Minibinder variants against a Kocuria DUF3168 domain-containing protein

The target is a DUF3168 domain-containing protein from Kocuria.

Target sequence: MIPPARRRALTEAVFVEALTTAGMTAGVKRPATFPNSPEFLVLFLNGGDHQNLVTETSTVEVEAWARTKTAALQLMHKATNTLEAASFTRGLREVQEERPPVALDTGVDGWFRYTTGVTAQQRTR

Starting binder sequence: MDEEERRLLKEYREEKEFIRRLRRIVRELKGSLDPEEKEKLKEKIRKLQREQAKDFPNAKEGVEIIIAGID

Backbone model:
Amino acid sequence: MIPPARRRALTEAVFVEALTTAGMTAGVKRPATFPNSPEFLVLFLNGGDHQNLVTETSTVEVEAWARTKTAALQLMHKATNTLEAASFTRGLREVQEERPPVALDTGVDGWFRYTTGVTAQQRTR
Amino acid sequence: MDEEERRLLKEYREEKEFIRRLRRIVRELKGSLDPEEKEKLKEKIRKLQREQAKDFPNAKEGVEIIIAGID
């Protein structure tokens, strides 16, 4: 059995790969080109798990950063559509956006972000 | 949240439901389709995405992943 923390780390890496393969800038920290990039995604693990006898749930927090609120929201939705689609090609099940995206101040002039969580489920064996 | 933001979130919900519906359809059907039927399903999904492109501008990447998953 793979430890829960390692399973969550694998989910994060799978998510980043799905997003970058789709042509988005994504990683676990701001890109090296910041502040010169036009937009990007930051993903990080949420430590909270919910498990039962049949399923395990992992949550990855997703931030979409862009130069306007509208662009950040559009990037967020493109990202979550991509992640929800990834369950067919990357070994994840029931990938879905956990909550409606909400705006969150960046503390950086000229940058806007939205945040949400994306969950994935796996069957226990 | 302001009125424009609320409207955009509503529109994106519809786009999300489109992605989720496609994912569900493909998951339910692909195990029962032969290669020719799979190619026909891919083409139908491509056509649908082209028809919805103006309404669902953020769905293209997800749809391509769903199509790739039919095989």
């Amino acid at each position: 059995m793979i430890p829960p923390a390692r399973r969550r780390a694998l989910t994060e890496a799978v998510f980043v790969e799905a997003l970058t393969t789709a042509g988005m800038t994504a990683g676990v920290k701001r890109p090296a080109t910041f502040p010169n990039s036009p937009e990007f995604l930051v993903l990080f693990l949420n430590g909270g798990d919910h498990q039962n006898l049949v399923t395990e749930t992992s949550t990855v927090e997703v931030e979409a950063w862009a130069r306007t609120k509208t662009a950040a929201l559009q990037l967020m939705h493109k990202a979550t559509n991509t992640l929800e689609a990834a369950s067919f090609t990357r070994g994840l099940r029931e990938v879905q956006e956990e909550r409606p995206p909400v705006a969150l101040d960046t503390g950086v002039d000229g940058w806007f972000r939205y945040t949400t969580g994306v969950t994935a489920q796996q069957r226990t064996r | 949240m302001d009125e424009e933001e609320r409207r955009l979130l509503k529109e994106y919900r519809e786009e999300k439901e489109f992605i989720r519906r496609l994912r569900r359809i493909v998951r339910e059907l692909k195990g029962s389709l032969d290669p020719e039927e799979k190619e026909k399903l891919k083409e139908k999904i491509r056509k649908l995405q082209r028809e919805q492109a103006k309404d669902f501008p953020n769905a293209k990447e997800g749809v391509e992943i769903i199509i790739a998953g039919i095989d």

Every structure and outcome here reflects a computed view of the interface, not a laboratory measurement.

For Leu9→Phe with Ala59→Thr, the predicted outcome is little change in binding, so the starting design stays. In the binder's first helix, Phe9 keeps leucine's contact with target Leu73 and extends to Pro101, while binder Glu5 stops packing against target Tyr114. Position 59, in the third helix, only grazes target Asn81 with either side chain.

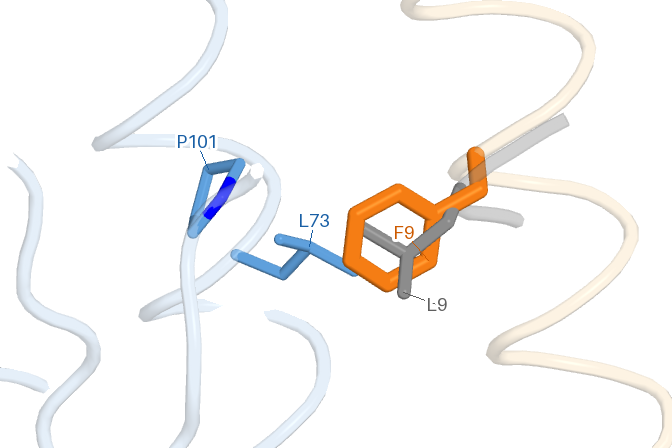
Leu9→Phe, with the old side chain in gray, the new one in orange, and target Leu73 and Pro101 in blue. Only one of the repeated predictions is pictured each time, with dashes for its possible hydrogen bonds; a bond that most other predictions lack is treated as absent in the text.

With Glu5→Gln and Glu15→Tyr, both in the first helix, predicted binding is greatly weakened. Binder Glu5 forms a salt bridge with target Lys69 and a hydrogen bond to Tyr114, while binder Glu15 hydrogen-bonds to target His77 and Asn81. The variant cannot be placed reliably, so it is only an inference that lost charge or added bulk disrupts these polar contacts.

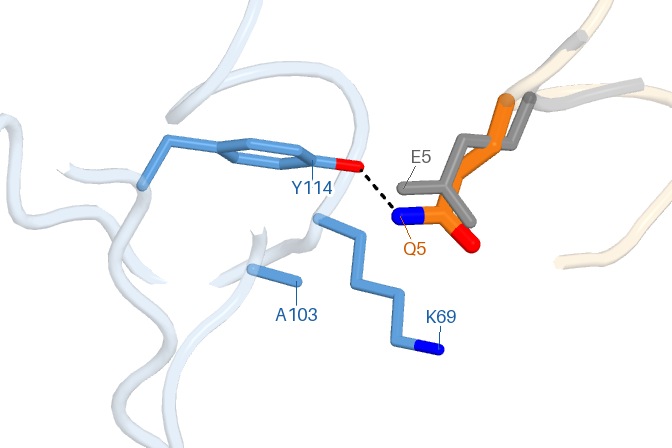
Glu5→Gln, shown with target Lys69, Ala103 and Tyr114.

Swapped into the starting design, Leu9→Phe and Arg20→Gln impair predicted binding. Phe9 lies against target Leu73, His77 and Pro101. Further along the first helix, Gln20 offers target Glu84 a hydrogen bond in place of arginine's salt bridge. Since Phe9 is tolerated alongside Thr59, the missing charge pair is the likelier cause.

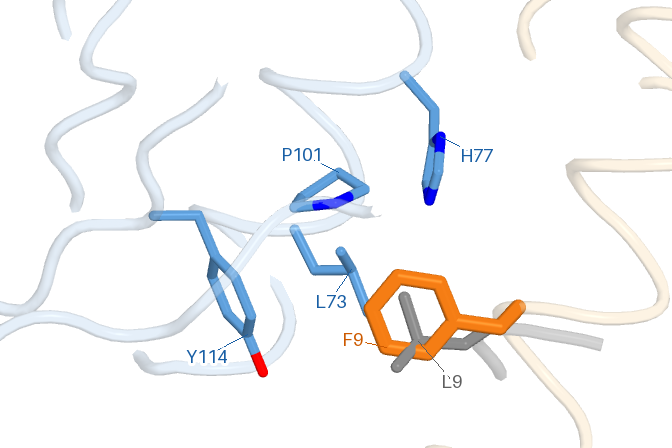
Leu9→Phe, shown with target Leu73, His77, Pro101 and Tyr114.

Leu9→Phe, Arg23→Lys and Ala59→Thr are expected to make the design bind about as well as before, and are not kept. In the first helix, Lys23 retains arginine's packing against target Glu84 and Phe88 and its hydrogen bond to the Glu84 backbone, but bonds to target Ser87 instead of the Val95 backbone. Only this replacement separates the variant from the first one, so lysine appears to be an adequate substitute.

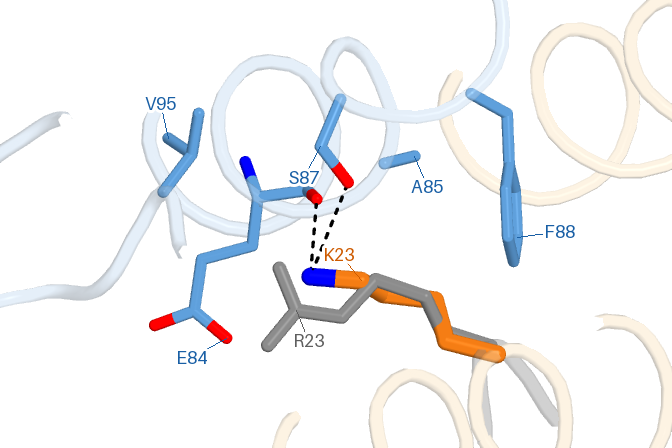
Arg23→Lys, shown with target Glu84, Ser87, Phe88 and Val95.

For Glu5→Asp with Val26→Phe, the computed binding outlook is negative. The shorter Asp5 still pairs with target Lys69 but no longer reaches Tyr114. Later in the first helix, Val26 rests against target Phe88, whereas the larger Phe26 finds no stable partner. Either loss could account for the decline.

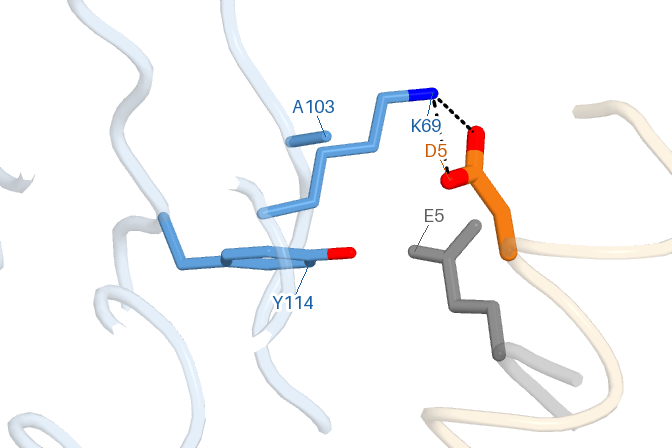
Glu5→Asp, shown with target Lys69, Ala103 and Tyr114.

The predicted outcome of Glu5→Lys, Tyr12→Phe and Glu61→Asp is a large loss of binding, with no dependable placement on the target. Lys5 would put a positive charge beside target Lys69. Phe12 removes the hydroxyl from a first-helix ring lying on target Leu73, Gln74 and His77, and Asp61 shortens the third-helix acid that pairs with target Lys78. Charge repulsion is plausible, but the effects cannot be separated.

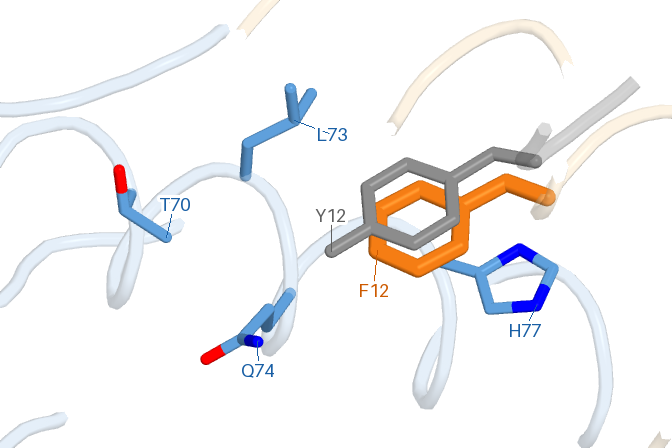
Tyr12→Phe, shown with target Thr70, Leu73, Gln74 and His77.

With Glu5→Lys, Tyr12→Phe and Ile19→Val, modelled binding is weakened relative to the starting design. Lys5 gives up the salt bridge to target Lys69 and only brushes Tyr114. Phe12 preserves tyrosine's packing but lacks its backbone hydrogen bond with target His77. Val19, also in the first helix, scarcely reaches target Asn81, where isoleucine sits closely. Each replacement gives something up, so all may contribute.

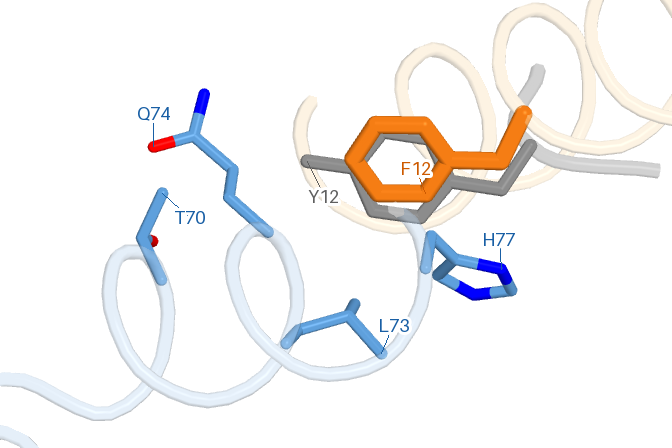
Tyr12→Phe, with target Thr70, Leu73, Gln74 and His77 drawn alongside.

Introduced together, Leu9→Val, Asn58→Tyr and Glu61→Asn reduce predicted binding. Val9 still meets target Leu73. In the loop before the third helix, Tyr58 rests against target Gln74 and His77 but loses asparagine's contact with target Lys78 and backbone hydrogen bond with Asn81. Neutral Asn61 cannot form glutamate's salt bridge to target Lys78 and only skims that surface.

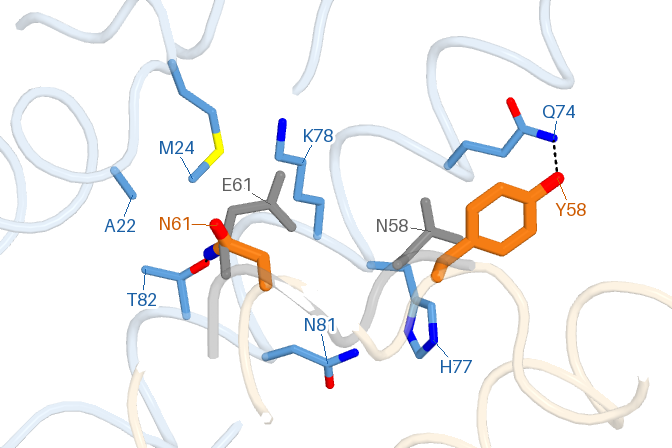
Asn58→Tyr and Glu61→Asn, shown with target Ala22, Gln74, His77, Lys78 and Asn81.

Glu61→Pro and Gly62→Ala are predicted to make the design bind better, and this variant becomes the best design so far. Ala62 sets a methyl group against target Asn81, which glycine hardly reaches. Pro61, however, gives up glutamate's contacts with target Ala22 and Lys78, and binder Asn58 loses contacts too, so the interface alone does not explain the gain. Proline often suits the start of a helix and alanine favors helices more than glycine does, so the pair may steady the third helix.

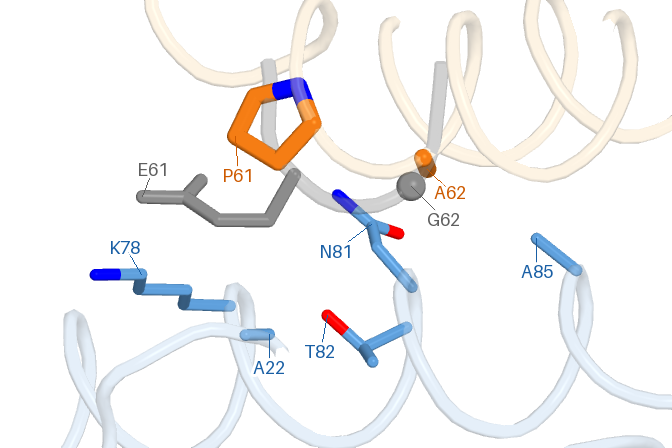
Gly62→Ala and Glu61→Pro, shown with target Ala22, Lys78, Asn81, Thr82 and Ala85.

For Asp2→Ser and Leu9→Phe, added to the design carrying Pro61 and Ala62, the predicted binding outlook is strongly negative. Position 2, in the binder's opening loop, has no lasting target contact before or after. Phe9 reaches beyond target Leu73 to Pro101 and Tyr114, while binder Lys16 comes away from target His77. These shifts do not readily explain so large a drop.

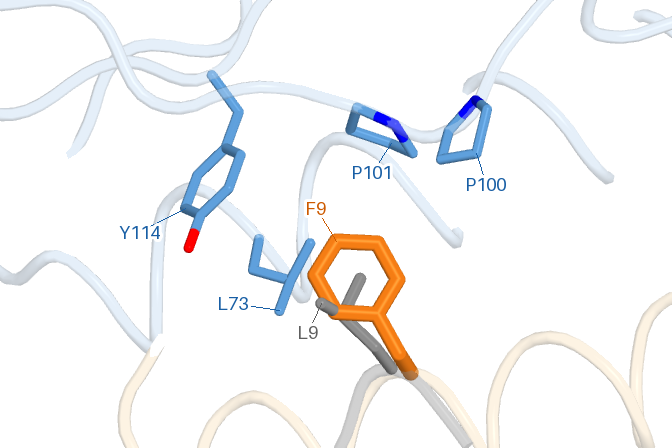
Leu9→Phe, shown with target Leu73, Pro100, Pro101 and Tyr114.

The computed outcome of Leu9→Phe with Gly69→Ala is a large loss of binding. Ala69, in the third helix, makes firmer contact with target Phe88 than glycine does, and Phe9 again spans target Leu73, Pro101 and Tyr114. However, binder Tyr12 leaves target Leu73, and binder Glu15 and Lys16 lose their hydrogen bond and packing, respectively, with target His77. The added bulk may be shifting how the first helix sits.

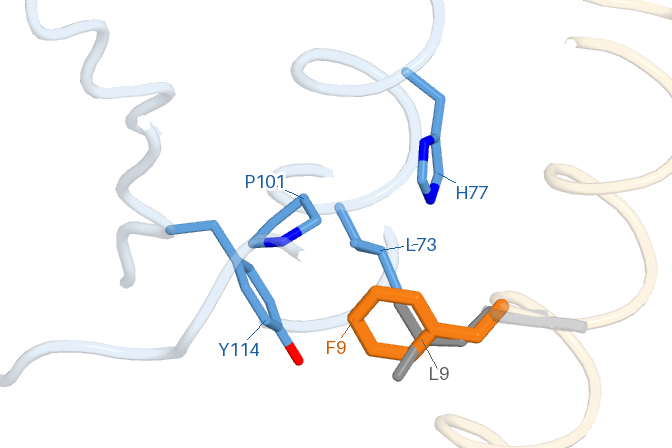
Leu9→Phe, with target Leu73, His77, Pro101 and Tyr114 drawn alongside.

With Glu5→Met and Ile65→Val, predicted binding falls far below that of the best design so far. Uncharged Met5 cannot reproduce glutamate's bonds to target Lys69 and Tyr114, and makes only glancing contact. In the third helix, Val65 keeps target Ala85 but exchanges Thr82 for Ala86. The lost polar bonds are a likely factor, in keeping with the other replacements of Glu5.

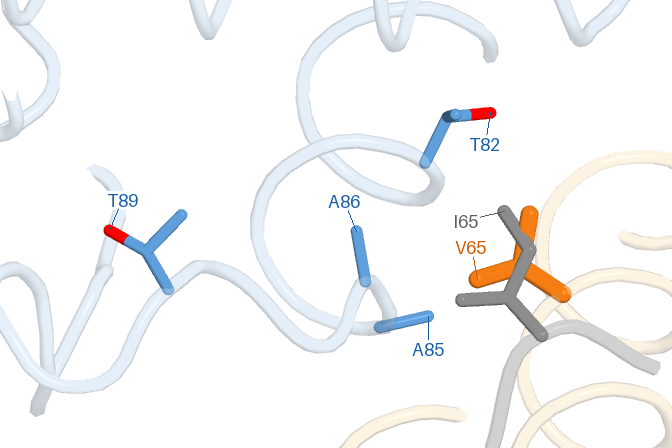
Ile65→Val, shown with target Thr82, Ala85, Ala86 and Thr89.

Swapped into the best design so far, Glu4→Lys, Leu9→Arg and Ile19→Ser severely impair modelled binding. In the first helix, Lys4 settles against target Thr70, which glutamate only grazes. Arg9 trades packing against target Leu73 for a hydrogen bond to the Pro101 backbone, and Ser19 trades packing against target Asn81 for a hydrogen bond. Binder Tyr12 also leaves target Leu73 and Gln74. The new polar bonds apparently fail to repay the lost nonpolar contact.

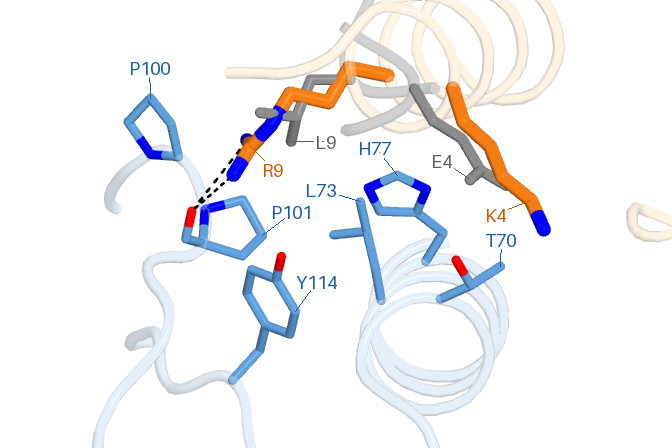
Leu9→Arg and Glu4→Lys, shown with target Thr70, Leu73, Pro101 and Tyr114.

Glu4→Ala and Ile66→Thr are expected to make the design bind far worse, and no reliable bound arrangement emerges. Glu4 has only marginal contact with target Thr70, whereas Ile66, in the third helix, lies against target Ala85 and Phe88. Putting a smaller, polar threonine on that hydrophobic patch seems the more probable cause.

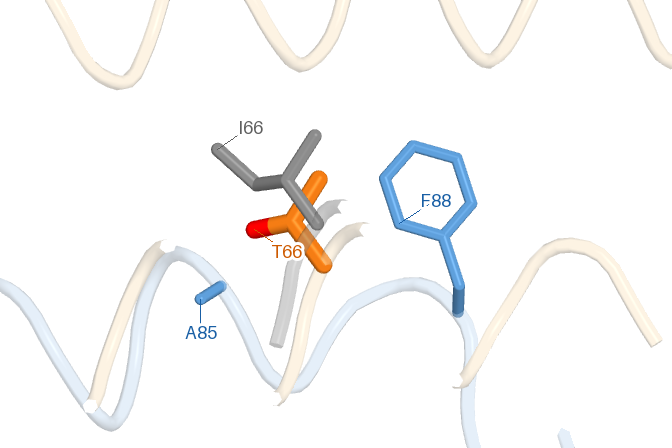
Ile66→Thr, shown with target Ala85 and Phe88.

For Leu8→Arg with Glu15→Lys, the computed binding outlook is sharply negative, and the variant's position on the target is uncertain. Beforehand, Leu8 lightly touches target Thr70 and Leu73, and binder Glu15 hydrogen-bonds to target His77. Both replacements make the first helix more positive, which may be unwelcome opposite a target helix carrying Lys69 and Lys78.

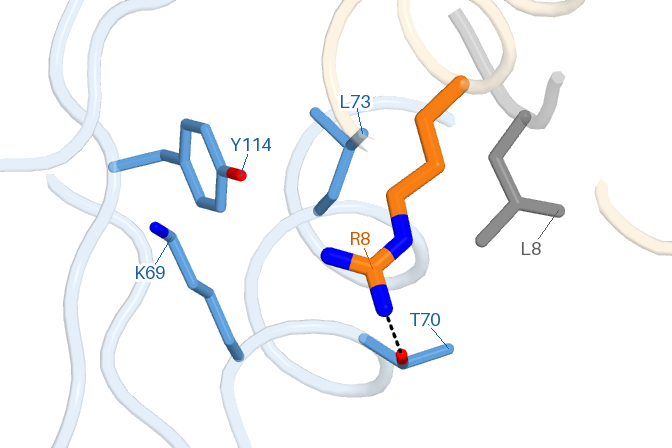
Leu8→Arg, shown with target Lys69, Thr70, Leu73 and Tyr114.

The predicted outcome of Lys42→Arg, Gln49→Met and Ile65→Glu is a large loss of binding. Positions 42 and 49, in the second helix, have no persistent target contact in either form. Glu65 keeps target Ala85, loses Thr82, and gains a hydrogen bond to target Thr89 and a salt bridge with Arg90. The cost of partly burying a charge where isoleucine sat may outweigh those bonds, although effects on the binder's fold remain possible.

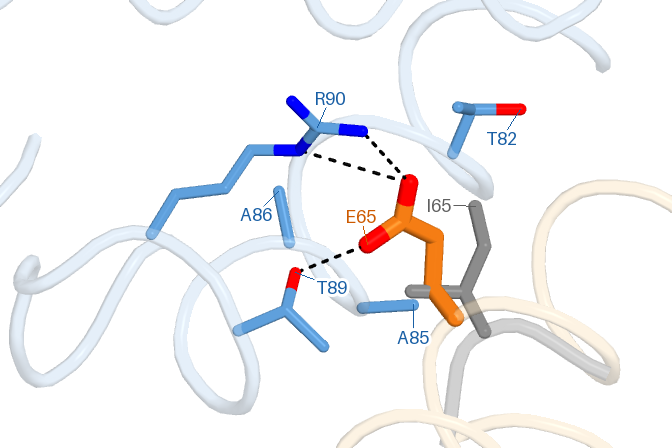
Ile65→Glu, shown with target Thr82, Ala85, Thr89 and Arg90.

With Leu8→Val, Tyr12→Phe and Ala62→Leu, predicted binding is about unchanged, and the best design so far stays. Val8 turns a slight contact into packing against target Leu73 and Gln74, while binder Phe12 keeps target Gln74 and His77 but leaves Leu73. Binder Leu62 extends from target Asn81 to Thr82 and Ala85, as binder Ile65 loses target Thr82. Contact seems to be redistributed with no net benefit.

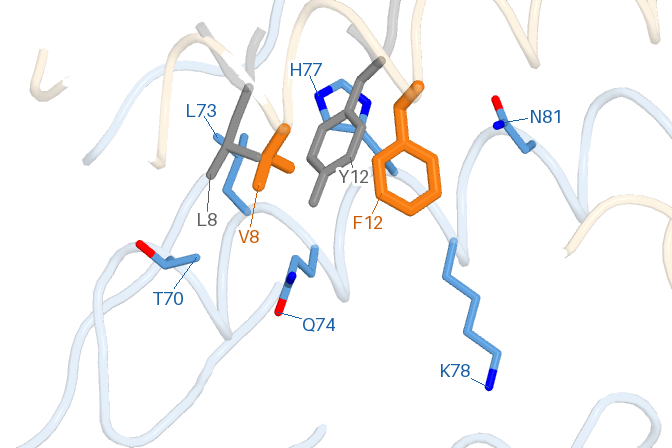
Tyr12→Phe and Leu8→Val, shown with target Thr70, Leu73, Gln74 and His77.

Swapped into the best design so far, Leu9→Phe, Tyr12→Asn and Glu51→Leu greatly boost predicted binding, and all are kept. Phe9 adds target Pro101 to the contact with Leu73. The smaller Asn12 leaves target Leu73 and Gln74, stays against His77 and hydrogen-bonds to Asn81, while binder Leu8 and Asn58 take up target Gln74. Position 51, in the second helix, makes no consistent target contact before or after, so any effect is presumably indirect. Shrinking residue 12 may make room for Phe9, since no variant pairing Phe9 with Tyr12 improves, but no replacement can be credited alone.

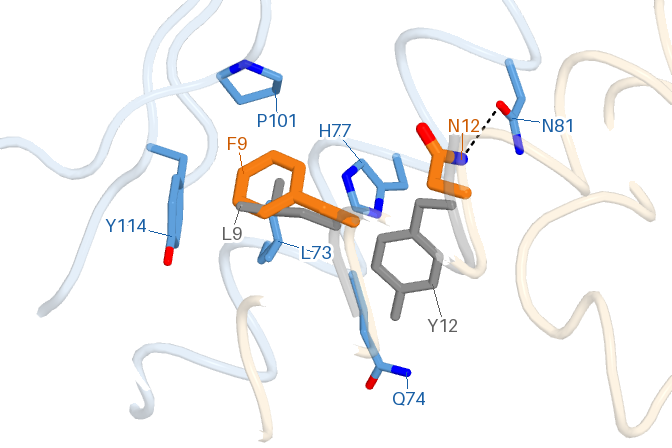
Tyr12→Asn and Leu9→Phe, shown with target Leu73, Gln74, His77, Asn81 and Pro101.

This variant is the best overall. It carries Leu9→Phe, Tyr12→Asn, Glu51→Leu, Glu61→Pro and Gly62→Ala, has a confidently modelled interface, and is predicted to bind far better than the starting design.

Final binder sequence: MDEEERRLFKENREEKEFIRRLRRIVRELKGSLDPEEKEKLKEKIRKLQRLQAKDFPNAKPAVEIIIAGID

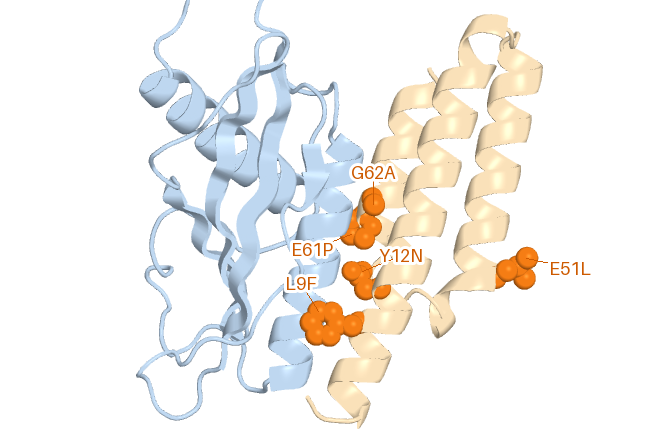
The whole final complex, with the target in pale blue, the binder in pale orange, and side chains that differ from the start as orange spheres.

The predictions favor a binder that meets this target with its first and third helices. On the first, they favor glutamate at position 5 for target Lys69 and Tyr114; every variant replacing it fares worse, though none replaces it alone. Nonpolar side chains at binder positions 8 and 9 cover target Leu73, with Phe9 doing best in the company of a small, polar Asn12 and Leu51. Binder Asn12, Glu15 and Lys16 hydrogen-bond to target Asn81, and binder Ile19 packs against it. Positive side chains at binder positions 16, 20 and 23 complement target Glu97, Glu84 and Glu94.

On the third helix, the predictions favor Pro61 together with Ala62, and retaining isoleucine at positions 65 and 66 near target Ala85. With the caution that these replacements come in groups, they argue against charged or polar substitutes at binder positions 8, 9, 19, 65 and 66, against tyrosine or lysine at 15, and against removing the charge at 20. Variants that gain a hydrogen bond or salt bridge by giving up a hydrophobic side chain at the interface are predicted to bind far worse.